# Substitutions in a minibinder against an SGNH hydrolase-type esterase

The target was an SGNH hydrolase-type esterase domain-containing protein from Bacillota.

Target sequence: MLAALTGGEVVCHARGGARLSEQLNPNTRLGARTQAALAGERWDYVVLQEMSHGPITAPKSFFSSVERLCGQIRANGAVPVLFATWAYQKGGAKLAAKGWDYDGMASQLAEAYRKAALDNRALLADVGGRFYRWPDPRELYAADGVHPSELGSRMAAETIADVIRHHKEAE

Starting binder: SRSRTITIPLPPSMASSISPGGNSLRYLLVLGVPSSSEVSVRVTPSRLILELDDDDDDDDDDEEEAVKELIILALFLYELLNQ

In silico complex, binder last:
């Protein structure tokens, strides 16, 4: 068992509403797992995603956390990839509860992740931009207007994989 | 509290991705999904391993959707990167 594994692995550590700053905090269960993974295991690519509105509502924490995590990822020998998220669905209850404009939320998220990627020389998977430009973005959301549908999740995976494959080819 | 571990065999179409070239790349996803319990998903050449930690129940109907989202994301990403 231990000696013979070939082929890649995908490992995901997630918690609802988790900010990247929690991932850095070893005193939480989630942060302890992430810190142990970055310190004790070897990774080729590490993908970072902030909670849905963190780049808008807590930008200093978001940018600081991305910078710190990118440093840890590079120290591991891995390549950081930012997973740019999408606005809450236009006309949905969650967007209305925030009192936000759909186009505004989408543009603020896109700009925050773009800046974070440039500042930290991280790869950018612009999933939110693909949601925004999709012919009928409603197809990409689950009924709650927040989580992706199966199609939305598939498109997120495609966007991330495309960025990683392009990076591998340039190596 | 209670951790649950669920192991699901990969479909044959996904399990056949082991390549003679030995590209055993490892990908870590550090995610803040909306409104879910803590979830770890691991996809290997032969199986998906899901760990669910029961913390407090903010009784959010979104928890099942978030877990489903993560499983789908991890499986598709695995498939696409090991083609």
């Amino acid at each position: 068992m231990l000696a013979a594994l070939t082929g890649g692995e995908v490992v995901c550590h997630a918690r609802g509403g988790a900010r990247l700053s929690e991932q850095l905090n070893p005193n939480t269960r989630l942060g302890a797992r992430t810190q142990a993974a970055l310190a004790g295991e070897r990774w080729d690519y590490v993908v970072l995603q902030e909670m849905s509105h963190g780049p808008i509502t807590a930008p200093k924490s978001f940018f600081s956390s991305v910078e710190r995590l990118c440093g840890q990822i590079r120290a591991n020998g891995a390549v950081p990839v930012l997973f740019a998220t999408w606005a809450y669905q236009k006309g949905g209850a969650k967007l209305a509860a925030k009192g936000w404009d759909y186009d505004g939320m989408a543009s603020q998220l896109a700009e925050a992740y773009r800046k974070a990627a440039l500042d930290n020389r991280a790869l950018l998977a612009d999933v939110g931009g693909r949601f925004y430009r999709w012919p009928d973005p409603r197809e990409l959301y689950a009924a709650d207007g927040v989580h992706p549908s199966e199609l939305g999740s598939r498109m997120a995976a495609e966007t991330i994989a495309d960025v990683i494959r392009h990076h591998k080819e340039a190596e | 509290s209670r951790s649950r571990t669920i192991t699901i065999p990969l479909p044959p179409s996904m399990a056949s991705s082991i390549s003679p070239g030995g590209n055993s790349l490892r990908y870590l996803l550090v995610l803040g999904v909306p409104s879910s319990s803590e979830v770890s998903v691991r996809v290997t050449p032969s199986r998906l391993i899901l760990e669910l930690d029961d913390d407090d129940d903010d009784d959010d109907d979104d928890e099942e959707e978030a877990v489903k989202e993560l499983i789908i994301l991890a499986l598709f990403l695995y498939e696409l990167l090991n083609q």

Every structure and outcome here came from computational prediction, and none was measured in a lab.

## Step 1: p.Ser35Gly + p.Arg42Gln + p.Ala74Tyr

Predicted binding went down, so the starting design remained the baseline. Binder Arg42 had formed a salt bridge with target Glu9, which neutral Gln could not replace. Tyr74 gained a hydrogen bond to target Val10, but binder Val43 lost its backbone pairing there. Gly35, like Ser, made little contact.

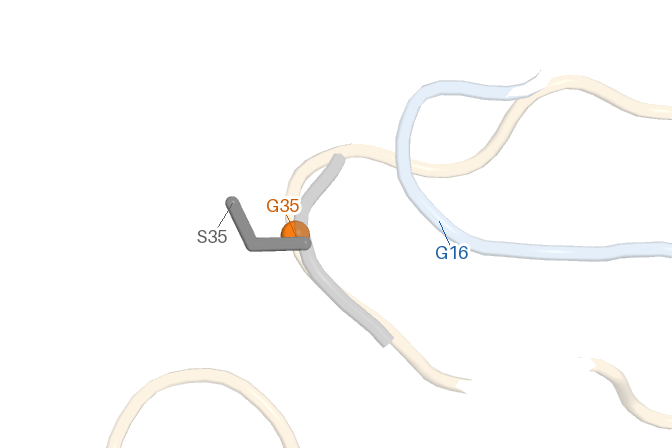
p.Ser35Gly near target Gly16, with the old side chain gray, the new one orange and target residues blue. Throughout, dashed lines are the polar contacts of just the one model drawn; a bond that most other predictions lack is treated as absent in the text.

## Step 2: p.Arg42Gln + p.Val43Gly + p.Glu69Gln

With these substitutions, predicted association deteriorated sharply, and the binder could not be placed reliably. Glu69 had only grazed the target. Losing the Arg42 salt bridge while putting flexible Gly into the strand paired with target Val10 was the likelier cause.

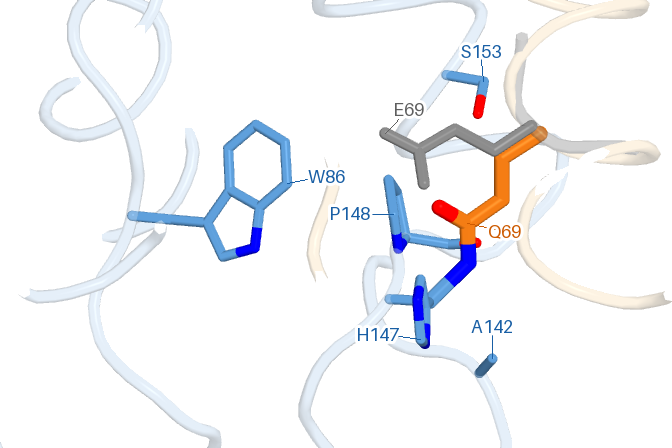
p.Glu69Gln with target Trp86, Ala142, His147, Pro148 and Ser153.

## Step 3: p.Ser37Ala + p.Ser40Phe + p.Val41Ala

This variant was predicted to be beneficial and became the baseline. Ser40 had hydrogen-bonded to target His13 and Arg33. Phe packed against both, plus Arg29 and Leu30, plausibly because a ring suits the long hydrocarbon stems of arginines. Ala37 gained a backbone bond to target Gly16, and Ala41 kept the one to Cys12.

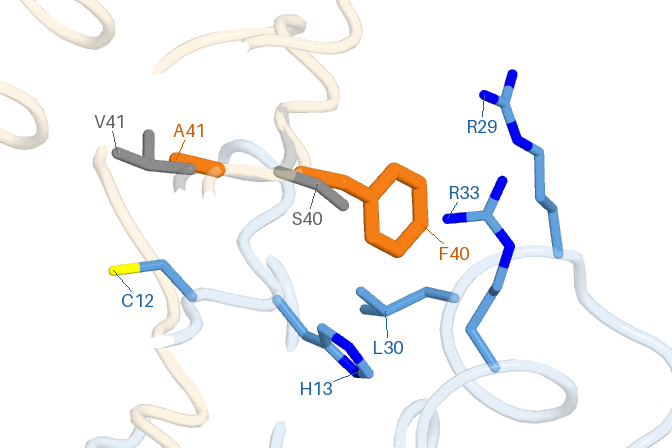
p.Ser40Phe + p.Val41Ala with target Cys12, His13, Arg29, Leu30 and Arg33.

## Step 4: p.Gly32Arg + p.Glu51Asp + p.Phe76Leu

The predicted direction was downward. Arg32 reached target Ala18, Met51 and Ser52 but lost the backbone pairing Gly had with Gln49, and nearby binder Pro34 lost contacts, suggesting crowding. On the binder helix, the smaller Leu76 no longer reached target Glu158. Asp51 kept the salt bridges to target Arg29 and Arg33.

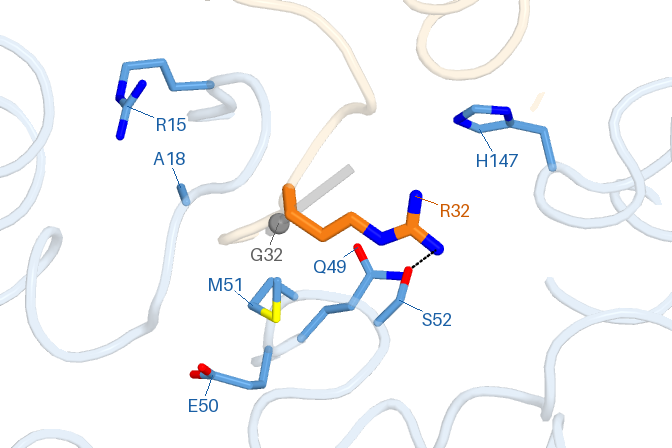
p.Gly32Arg with target Ala18, Gln49, Met51 and Ser52.

## Step 5: p.Ile18Leu + p.Tyr27Asn + p.Leu28Met

Modelled association weakened greatly. The binder's second strand apparently slipped by one residue: Asn27 took over Arg26's backbone bonds to target Asp44 and Tyr45, and Met28 took over Tyr27's to Glu9 and Val11. Position 28 thereby left its largely hydrophobic site around target Leu38, Trp43 and Val46. Position 18 contributed little contact either way.

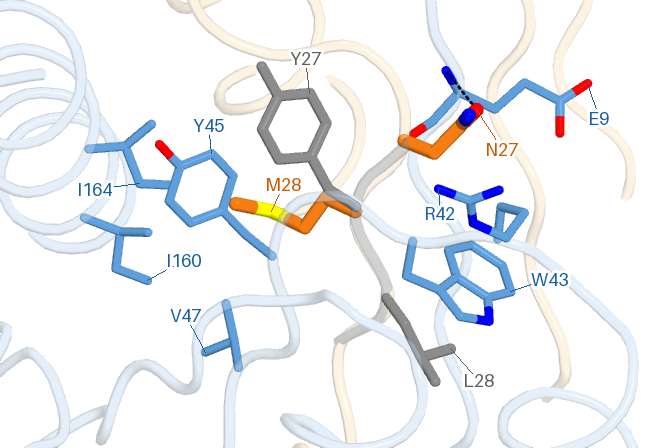
p.Tyr27Asn + p.Leu28Met with target Glu9, Trp43, Tyr45 and Val47.

## Step 6: p.Leu25Phe + p.Ala37Thr + p.Ala41Pro

The computed verdict was detrimental. Phe25 reproduced Leu's contacts with target Glu9, Asp44 and Lys168, but Thr37 lost the loop's backbone bond to Gly16. Pro41 still paired with target Cys12, although proline lacks an amide hydrogen and generally fits strands poorly.

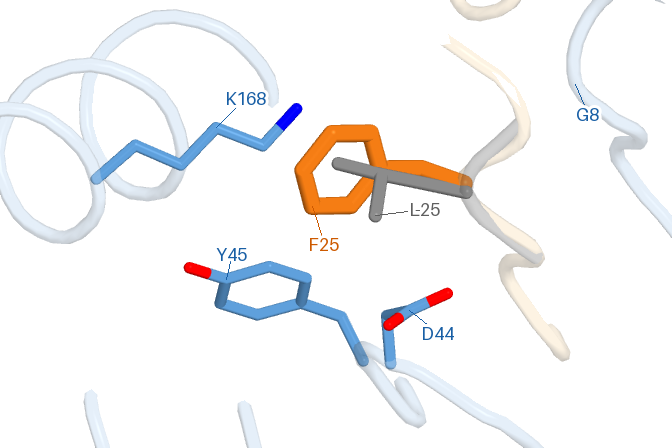
p.Leu25Phe with target Gly8, Asp44, Tyr45 and Lys168.

## Step 7: p.Val33Ile + p.Thr44Val + p.Tyr78Met

Predicted binding barely moved, and the baseline stayed. Ile33 traded Val's backbone bonds to target Arg15 and Gly17 for contacts with Gln49 and Trp86. Val44 rested on target Glu9 as Thr had, and Met78 covered Gly8 and Val10 much like Tyr.

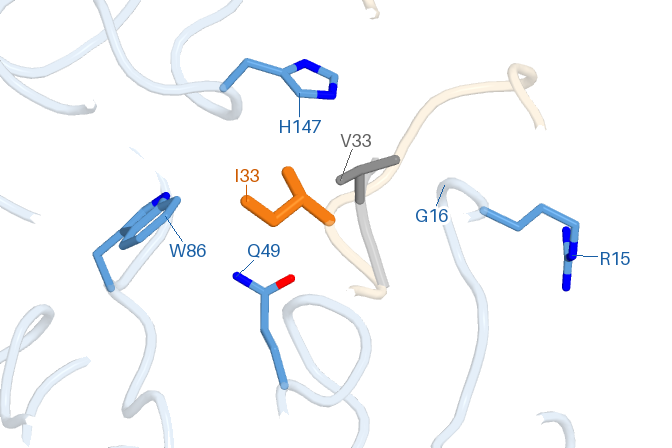
p.Val33Ile with target Arg15, Gln49 and Trp86.

## Step 8: p.Ser16Glu + p.Val33Ile + p.Tyr78Glu

Here association was predicted to deteriorate. Glu78 gave up Tyr's packing on target Gly8 and Val10 and put a negative charge near Glu9. Since Ile33 had been tolerated in step 7, Glu78 was the stronger suspect, though Ile33 now paired only with target Gly17. Position 16 had no lasting contact before or after.

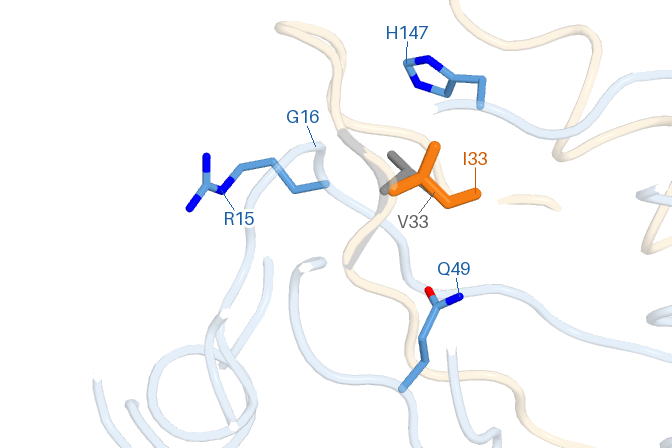
p.Val33Ile with target Arg15, Gly16, Gln49 and His147.

## Step 9: p.Leu29Tyr + p.Arg42Val

This pair was predicted to be severely detrimental, leaving no dependable bound arrangement. Binder Leu29 had nestled among target Val10, Cys12 and Val47, where Tyr may have been too bulky. Val42 also removed the charge facing target Glu9, so either could have been responsible.

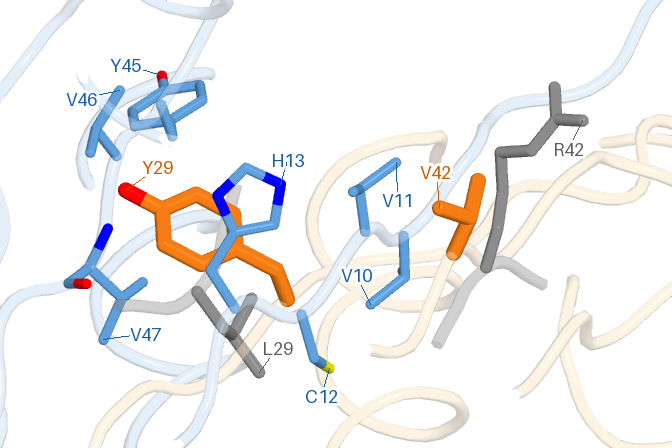
p.Leu29Tyr + p.Arg42Val laid onto the earlier design's pose, with target Val10, Val11, Cys12 and Val47.

## Step 10: p.Ile18Lys + p.Val33Thr + p.Glu51Tyr

Predicted binding fell. Binder Glu51 had salt-bridged target Arg29 and Arg33, whereas uncharged Tyr found no steady partner. Thr33 kept the backbone bond to target Gly17 but lost that to Arg15. Lys18, like Ile, only brushed target Thr6.

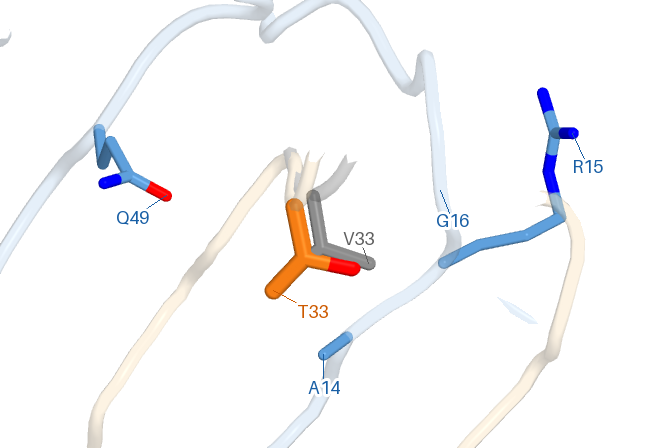
p.Val33Thr with target Ala14, Arg15, Gly16 and Gln49.

## Step 11: p.Arg26Glu + p.Arg42Leu

With this pair, modelled association deteriorated drastically, and no credible complex emerged. Both binder arginines had formed salt bridges with target Glu9, and Arg26 another with Glu41. Removing both positive charges and adding a negative one probably turned attraction into repulsion.

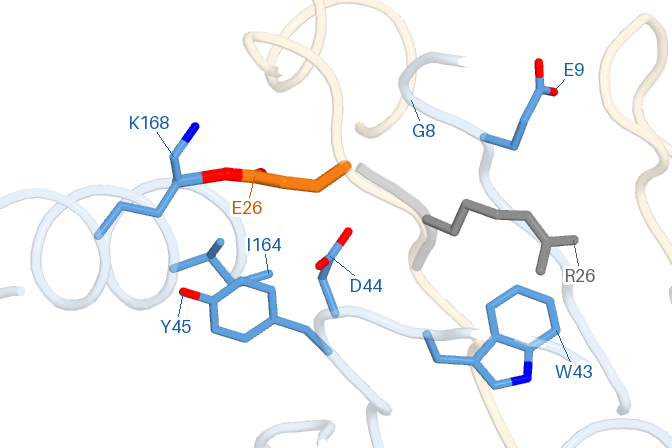
p.Arg26Glu with target Glu9, Trp43, Asp44 and Tyr45.

## Step 12: p.Tyr27Val + p.Ser35Gly

The predicted verdict was beneficial, making this the new baseline. Val27 lost Tyr's contacts with target Val10 and Lys168 but kept the backbone pairing and the packing on Tyr45 and Ile164. Valine's preference for strands may have helped. Gly35 paired with target Gly17 as Ser had, while binder Arg42 gained a salt bridge to target Glu41.

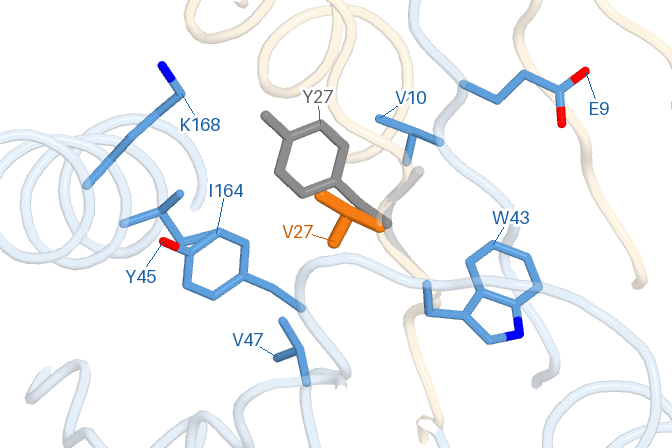
p.Tyr27Val with target Glu9, Val10, Tyr45, Ile164 and Lys168.

## Step 13: p.Val33Leu + p.Val43Gly + p.Glu65Ala

Predicted binding dropped steeply. Leu33 actually added contacts with target Ala14 and Arg15, while Ala65 lost Glu's contact with His147. Gly43 still paired with target Val10, so the contacts hardly explained so large a loss. Gly43 had also featured in step 2, suggesting that it destabilized the binder's third strand.

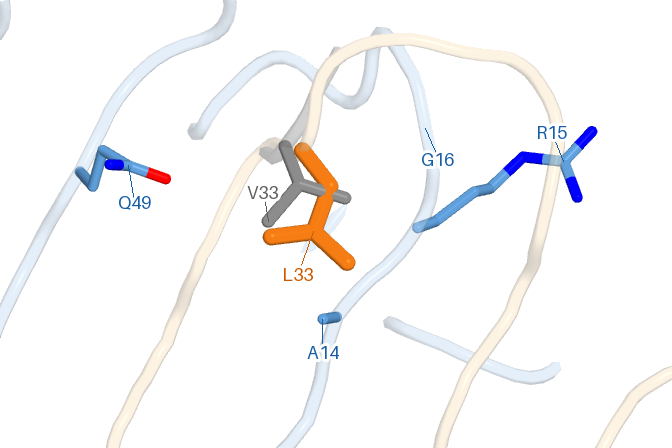
p.Val33Leu with target Ala14, Arg15, Gly16 and Gln49.

## Step 14: p.Ser24Gly + p.Ala66Ser + p.Leu70Val

Modelled association improved, and this variant became the baseline. On the binder helix, Ser66 offered a hydroxyl to target His147, which Ala had only skimmed. Val70 stayed on target Cys12 but left Ala14, which binder Leu31 and Val33 now contacted, perhaps a snugger fit. Gly24 gave up Ser's packing on target Gly7.

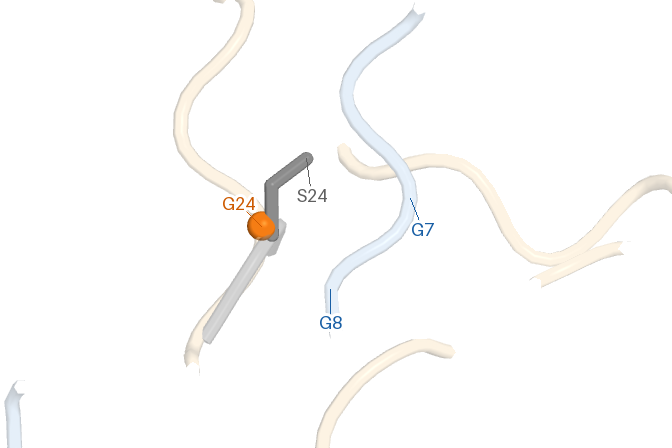
p.Ser24Gly with target Gly7 and Gly8.

## Step 15: p.Val27Tyr + p.Phe40Asp + p.Tyr78Met

This combination was predicted to be detrimental. Asp40 made salt bridges with target Arg29 and Arg33 but lost Phe's packing on His13 and Leu30, possibly a poor trade on an exposed surface. However, Tyr27, though it regained target Val10, also undid part of step 12. Met78 kept Tyr's contacts.

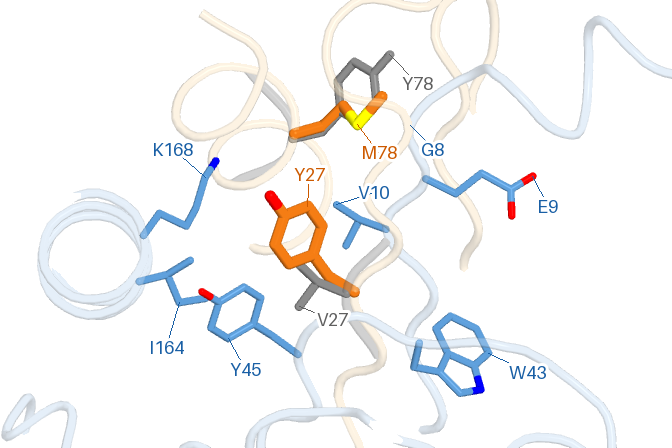
p.Val27Tyr + p.Tyr78Met with target Gly8, Glu9, Val10, Tyr45 and Ile164.

## Step 16: p.Leu25Asp + p.Leu31Arg + p.Tyr78Arg

Predicted binding was essentially unchanged, so the baseline stayed. Asp25 gained a salt bridge with target Lys168 but sat near like-charged Asp44. Arg31 kept most of Leu's packing and hydrogen-bonded to target Gln49. Arg78 still touched target Val10 and bonded to the Gly7 and Gly8 backbone. Gains and costs may have cancelled.

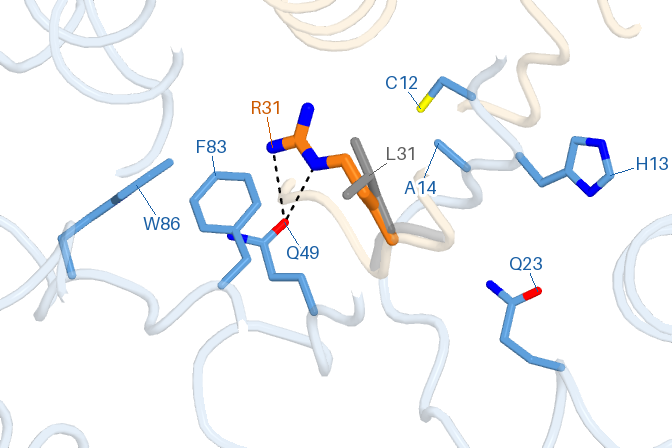
p.Leu31Arg with target Cys12, His13, Ala14, Gln49 and Phe83.

## The resulting design

The best design came from step 14 and was predicted to bind far better than the start, with a confidently modelled interface. It carried p.Ser24Gly + p.Tyr27Val + p.Ser35Gly + p.Ser37Ala + p.Ser40Phe + p.Val41Ala + p.Ala66Ser + p.Leu70Val, none of which was tested alone.

Final binder: SRSRTITIPLPPSMASSISPGGNGLRVLLVLGVPGSAEVFARVTPSRLILELDDDDDDDDDDEEESVKEVIILALFLYELLNQ

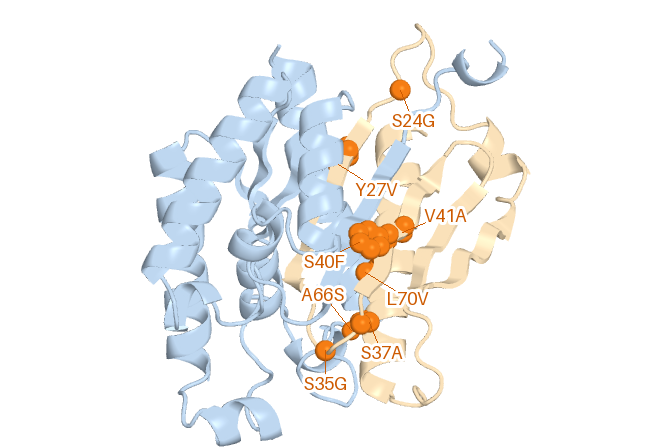
The final complex, with the target pale blue, the binder pale orange and side chains that differ from the start as orange spheres.

## What this target wanted

The predictions favored backbone pairing above all: binder residues 26–33 ran between target segments 9–17 and 44–49, and binder residues 39–43 paired along the other side of target 10–14. The favored side chains were compact and hydrophobic at binder 27–30, Gly at 32, Val at 43, and an aromatic ring at 40 over target His13 and Leu30.

They also favored arginines at binder 26 and 42 facing target Glu9 and Glu41, and an acid at 51 facing target Arg29 and Arg33. On the binder helix, Ser66 met target His147, while hydrophobic Leu73, Phe76, Leu77, Leu80 and Leu81 covered the target helix around Ala157 and Ala161.

Every variant lacking binder Arg42 fared worse in the predictions. Other choices to avoid, each seen only in combination, were Gly43, Pro41, Asn27, bulk at 29 or 32, loss of the acid at 51, and an acid at 26, 40 or 78.